A minibinder against Rap1 GTPase-GDP dissociation stimulator 1-like isoform X1

The target is Rap1 GTPase-GDP dissociation stimulator 1-like isoform X1 from Physeter macrocephalus.

Target sequence, possibly a single domain: MLSAGVTEAVLKFLKSEMPPVQFKLLGTLRMLIDAQAEAAEQLGTNVKLVERLVEWCEAKDHAGVMGESNRLLSALIRHSKSKVSPGGNRSFIYEID

Starting binder: MEEEEEEIEFSPKAKSFFIALLLKILLGEPPSKKEKEKFEKMVDKIFKPYGDTETARTKKNQLYRVIDILYSDASEKELLEALFILADVLGVD

This is the structural model for those sequences.
């Protein structure tokens, strides 16, 4: 089970402007979350994380980071399909479906 | 010469353990001495089905190094090294 502190730690590493760090973290998360649905749900309900991933999917400045962001977002959507975020994460995940 | 280009597909149980390692890396929280021993035994257990191939031995040693970094008084730079090692074990390139 992930704590709120873990999600913030992930966001801090994602704020790094070092594409190799971003790529490795995103890829590692993608490879692991299909085995841990609770982790995927906690990450996928975090509005700031999802917004960051969407930004990278659209930036097109770093193909590797953009690709891993897309793959991670898709994996998060698969795990959170039946879930609605009560904190105002209104439907972005449902709309990408 | 080793010809076996093994593709190690980790079980869901192994992946749950790797998530625990990732969280320790991200938080910078070292495992306790008792927890360190459990992590090392879990690495042994995870790689037991793959035998003593060069690929399995290399990845196993990489995970021991991740654990050693976590047990040390690791700097942020060392924690990033641990992240890169874990990613390499999983085949993230």

Every structure and every effect on binding described here is a computational prediction, not a measurement.

1. The first candidate is A87K/D93S. Binder Ala87, on helix 4, rests against target Lys24, while the terminal Asp93 grazes target Phe23 and Lys24. The takeaway is that predicted binding deteriorates, so the starting design remains the current lead. The candidate cannot be placed reliably, perhaps because it brings a long, positive side chain up against the target's own lysine.

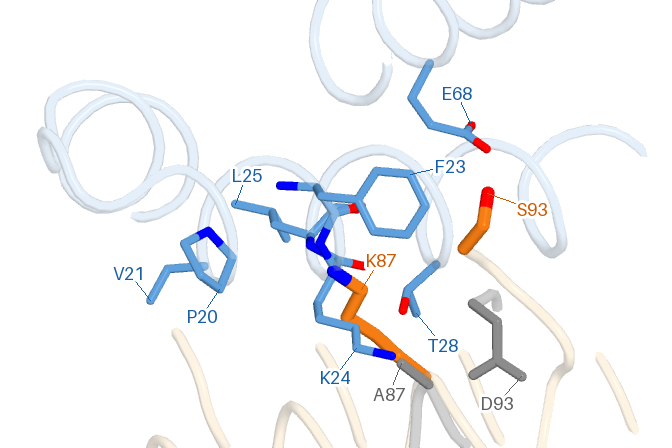
A87K/D93S overlaid on the earlier pose near target Phe23 and Lys24, with old side chains gray, new ones orange and target residues blue. Here and below, any dashes link polar atoms that lie close in one sampled model; a bond that most other predictions lack is treated as absent in the text.

2. L83F/A87M changes two helix 4 residues that touch target Leu25 and Lys24, respectively. Judged against the current lead, its modelled hold is looser. No dependable pose emerges, but both replacements add bulk where the helices may have little room to spare.

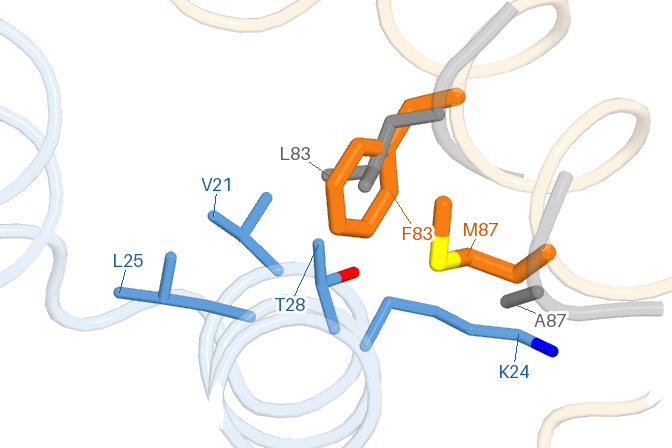
L83F/A87M beside target Val21, Lys24, Leu25 and Thr28.

3. F84H/V92T replaces a ring lying against target Pro20, Val21 and Lys24, and a loop valine that meets target Lys24 and Gly27, with a backbone hydrogen bond to that lysine. The pair is predicted to be detrimental to binding. Its contacts are uncertain, though both new side chains are more polar and probably costlier to bury.

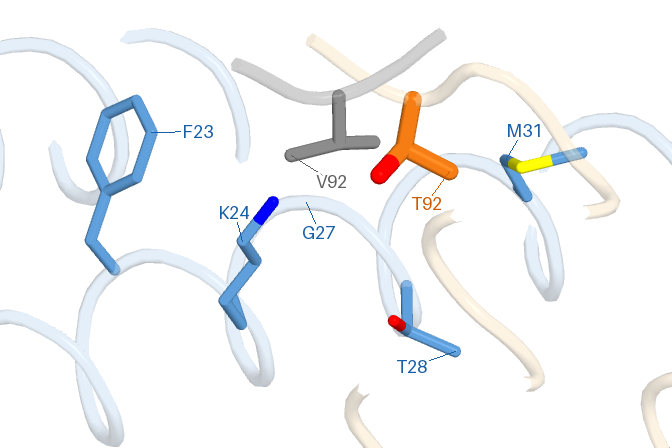
V92T with target Lys24, Gly27, Thr28 and Met31.

4. In F18Y/L83N, the outgoing helix 1 phenylalanine touches target Leu32, and the outgoing leucine touches target Leu25. The upshot is weaker predicted binding. There is no trustworthy pose to inspect, but a hydroxyl and an amide would be poor partners for those two leucines.

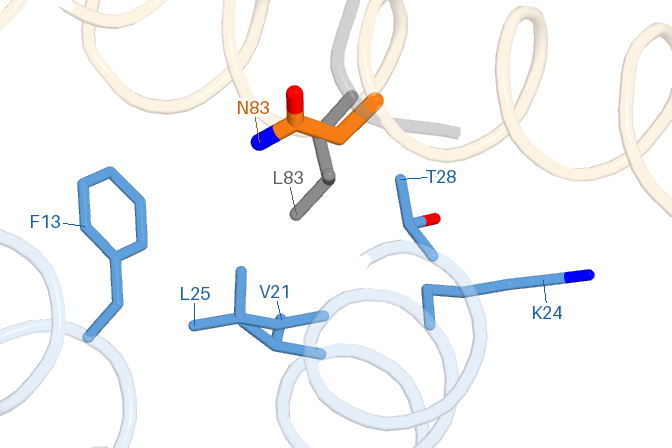
L83N overlaid on the earlier pose, near target Val21, Leu25 and Thr28.

5. K15L/F18V alters two helix 1 residues that share target Leu32, with binder Lys15 also reaching target Ala35. The computed grip is looser than the current lead's. The binding geometry is unresolved; valine may fall short of the surface the ring covered, and it also favors helices less.

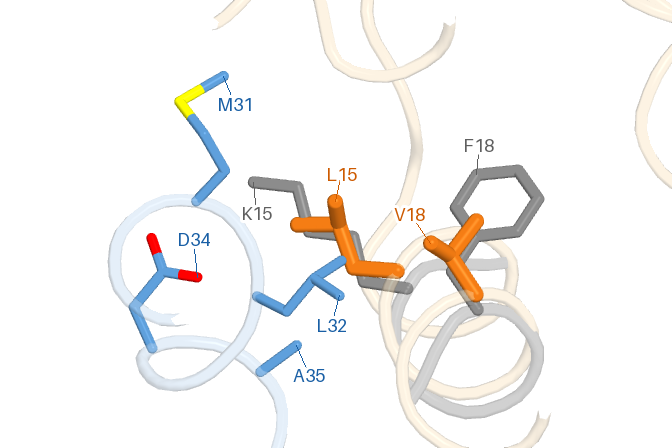
K15L/F18V superimposed on the earlier pose beside target Met31, Leu32 and Ala35.

6. L83I/L86W changes the helix 4 leucines facing target Leu25 and Thr28. In this binder, the combination is expected to harm binding, and the starting design still leads. No clear placement results. Branching near the backbone and a bulky indole could each disturb the fit between helices.

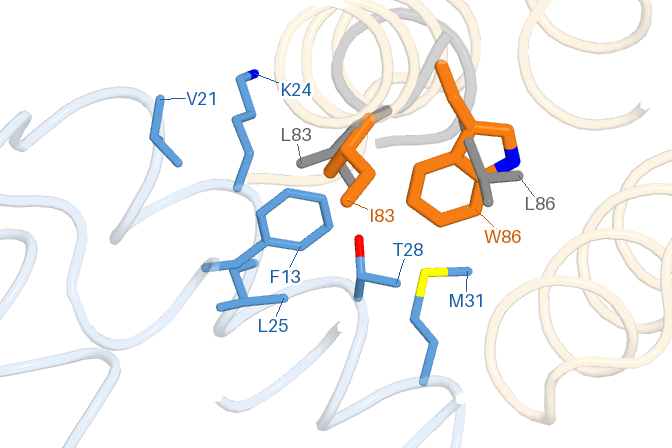
L83I/L86W with target Leu25, Thr28 and Met31.

7. Next is T58I/D93N. Binder Thr58, on helix 3, has no persistent target contact, and Asp93 only brushes target Phe23 and Lys24. Here predicted binding improves, and the candidate becomes the current lead. Ile58 still lacks a steady partner and Asn93 brushes the same pair, so the contacts do not explain the gain. Removing a negative charge or stabilizing the binder's fold might contribute.

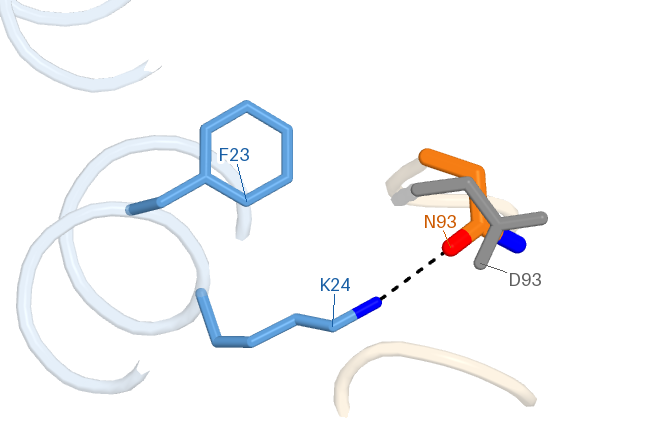
D93N next to target Phe23 and Lys24.

8. I19E/L22K/L27K changes three helix 1 residues. In the current lead, Ile19 meets target Leu32 and Gln36, Leu22 lies against target Leu25, Thr28 and Leu29, and Leu27 touches target Ala9. Against that lead, the predicted hold is far looser. The candidate finds no convincing pose, plausibly because three charged groups would have to shed water against a largely nonpolar surface.

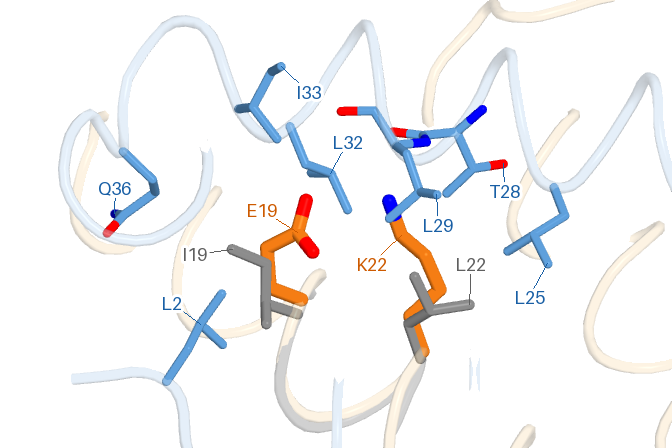
I19E/L22K overlaid on the earlier pose, facing target Leu25, Leu29, Leu32 and Gln36.

9. L22A/F84Y replaces the same binder leucine, along with the phenylalanine now against target Val21 and Lys24. It is predicted to be highly detrimental to binding. With the placement in doubt, a cavity left by alanine and an awkwardly buried tyrosine hydroxyl are both possible causes.

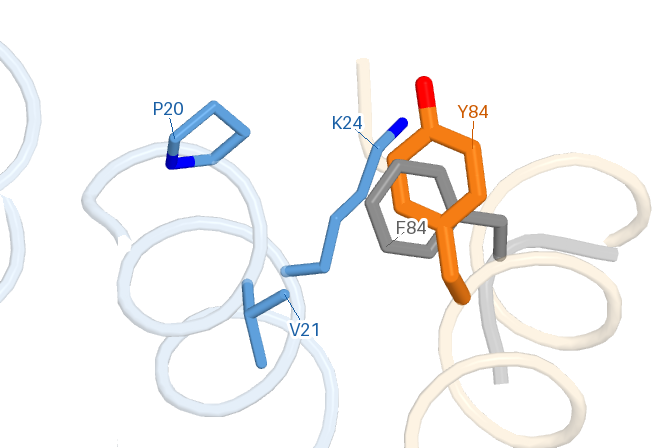
F84Y beside target Pro20, Val21 and Lys24.

10. F10I/K34E involves a binder loop residue and a helix 2 residue, neither in regular contact with the target. The result is that computed binding deteriorates sharply. No reliable complex forms in the model, and the contacts offer no explanation. An effect on the binder's own fold or charge balance is conceivable.

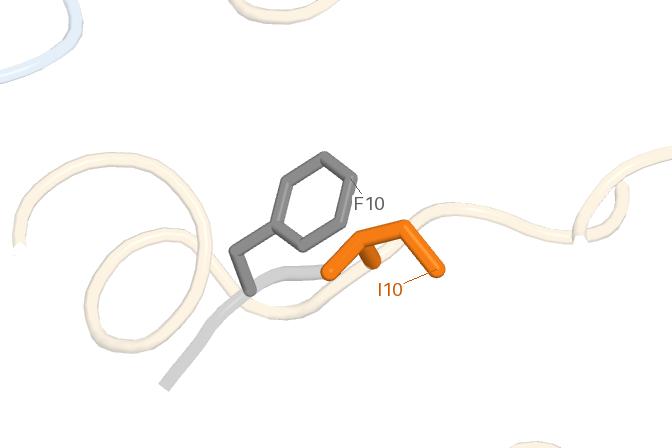
F10I overlaid on the earlier pose, with no target residue near enough to draw.

11. In K15A/L27A, the outgoing lysine touches target Leu32 and hydrogen bonds to the backbone of target Met31, while the leucine touches target Ala9. Judged against the current lead, the modelled hold is far firmer, and both replacements are carried forward. The binder shifts: Ala15 skims target Met31, and Ala27 settles against target Val6. Binder Ile19 gains target Thr28 and Met31, and Glu29 forms a hydrogen bond to target Ser3. In exchange, binder Pro12 loses its backbone hydrogen bond to target Gln36, and Phe18 and Leu22 part from target Leu32 and Leu25, respectively. The shorter side chains probably let helix 1 seat more favorably, though neither can be credited alone.

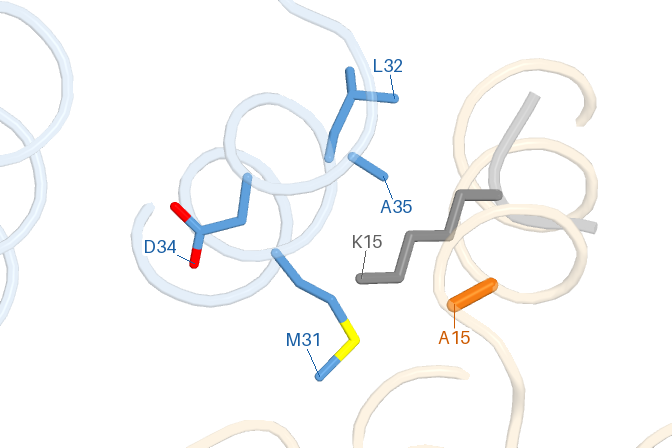
K15A with target Met31, Leu32, Asp34 and Ala35.

12. S16D/N93L follows. Binder Ser16 lies against target Gln36. Asn93 now rests on target Phe23 and Glu68, with hydrogen bonds to the target's Lys24, Glu68 and Phe23 backbone. Applied to this lead, the pair is predicted to damage binding severely. The new contacts cannot be assigned, but leucine's side chain cannot hydrogen bond as an amide does, and aspartate puts a charge and a poor helix former at the interface.

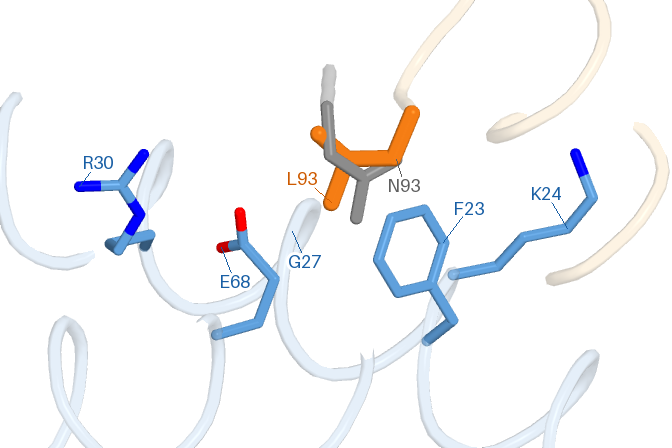
N93L among target Phe23, Lys24 and Glu68.

13. In K13E/A20T/L80P, binder Lys13 has no lasting target contact, Ala20 grazes target Leu32, and Leu80 meets target Phe13 and Glu17. The takeaway is better predicted binding, making this the current lead. Glu13 has no steady partner either, Thr20 lightly touches target Met1, Leu2 and Leu32, and Pro80 retains only target Phe13. Binder Leu26 gains target Ala9, while Glu76 leaves target Phe13. A subtle repacking may be responsible, but the contacts single out no replacement.

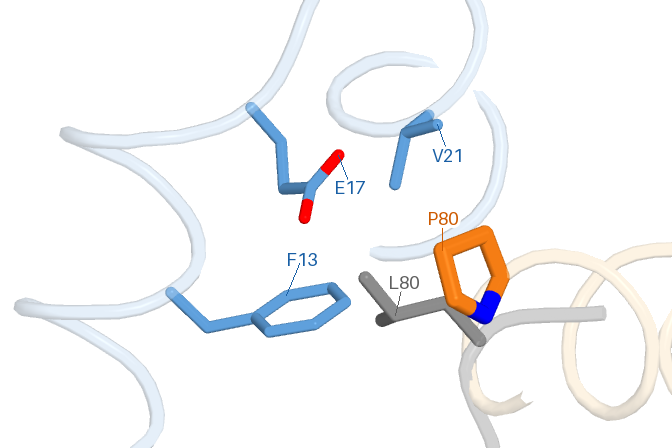
L80P near target Phe13, Glu17 and Val21.

14. L83Q/F84Q changes neighbors on helix 4: Leu83 now covers target Lys24, Leu25 and Thr28, and Phe84 covers target Pro20, Val21 and Lys24. Relative to the current lead, the expected hold is much looser. No pose is well defined. Glutamines are probably poor substitutes on a patch made largely of hydrocarbon, including the lysine's aliphatic stem.

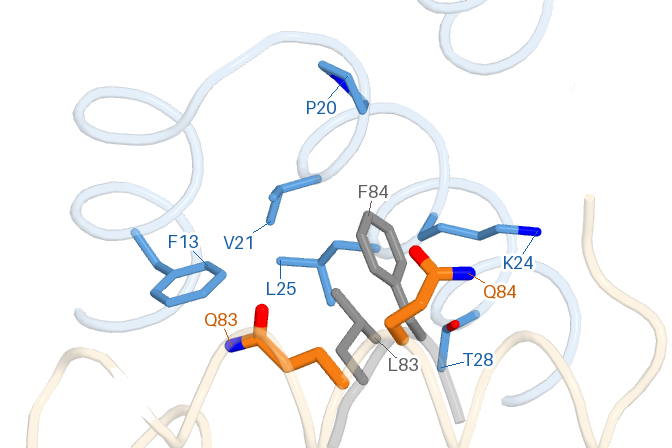
L83Q/F84Q superimposed on the earlier pose by target Pro20, Val21, Lys24 and Leu25.

15. L26F/V92F replaces a leucine against target Ala9, Val10 and Phe13, and a valine against target Gly27, Thr28 and Met31. It is predicted to be strongly detrimental to binding. Phe26 keeps only target Phe13, while Phe92 spreads over target Phe23, Lys24, Gly27, Met31 and Glu68. Binder Leu23 and Pro80 gain target Val6 and Val21, respectively, but Asn93 loses its packing against target Phe23 and its hydrogen bonds to that residue's backbone and to target Lys24. The ring at 92 may displace its neighbor, and the one at 26 may fit less snugly than leucine.

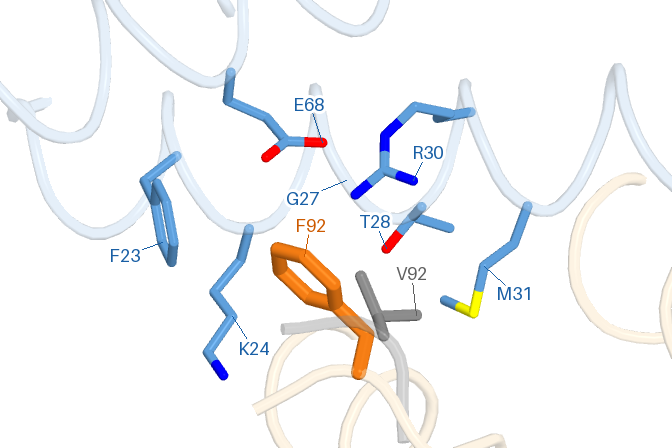
V92F with target Phe23, Lys24, Gly27, Met31 and Glu68.

16. In P12Q/I19M, the outgoing proline touches target Ala35, and the isoleucine sits among target Thr28, Met31 and Leu32. Predicted binding deteriorates greatly. The pose moves, leaving Gln12 just brushing target Gln36 and Met19 against target Leu2, Leu29 and Leu32. Binder Phe18 regains target Leu32, and Leu22 regains target Leu25 and Leu29. However, Ala27 leaves target Val6, Leu83 leaves target Thr28, and Glu29 loses its hydrogen bond to target Ser3. This looks like a partial reversal of the seating that came with K15A/L27A.

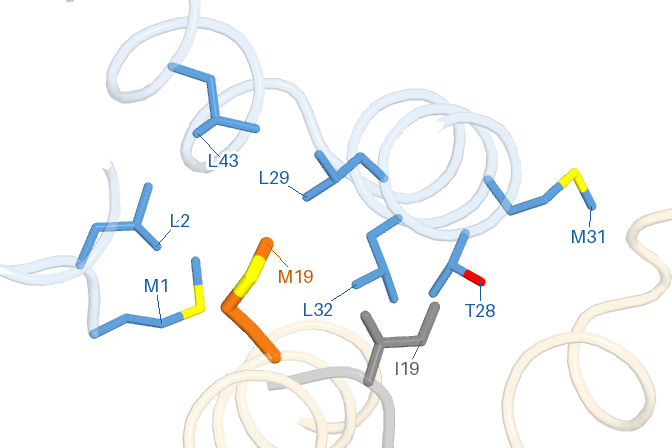
I19M among target Leu2, Thr28, Leu29, Met31 and Leu32.

The best design is candidate 13, which carries K13E/K15A/A20T/L27A/T58I/L80P/D93N. Its interface is modelled with confidence, and it is predicted to bind far better than the starting design.

Final binder: MEEEEEEIEFSPEAASFFITLLLKILAGEPPSKKEKEKFEKMVDKIFKPYGDTETARIKKNQLYRVIDILYSDASEKELPEALFILADVLGVN

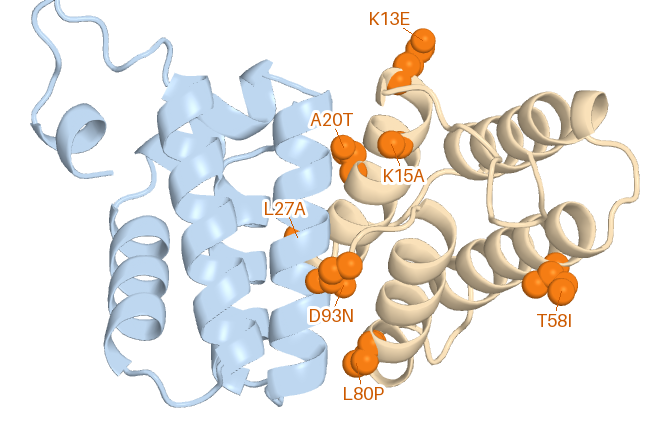
The final complex, with the target pale blue, the binder pale orange and side chains that differ from the start as orange spheres.

For this target, the predictions favor a nonpolar face built from two helices, although the replacements always came in groups and individual preferences are inferred. On binder helix 1, that means medium aliphatic side chains: Ile19 against target Thr28, Met31 and Leu32, Leu23 against target Leu29, and Leu26 against target Ala9, Val10 and Phe13. Pro12 meets target Ala35, and alanines at 15 and 27 appear to help the helix seat. On helix 4, Leu83 and Phe84 cover the target patch from Pro20 to Thr28, flanked by Pro80 on target Phe13 and by Leu90 and the loop's compact Val92 on target Met31. Polar groups are favored at the edges, where Glu29 hydrogen bonds to target Ser3, and Asn93 to the target's Lys24, Glu68 and Phe23 backbone.

The predictions argue against polar or charged replacements in the middle of that face, extra bulk at binder positions 26, 86, 87 and 92, and changes that cost the hydrogen bonds at its edges, even when they add packing elsewhere.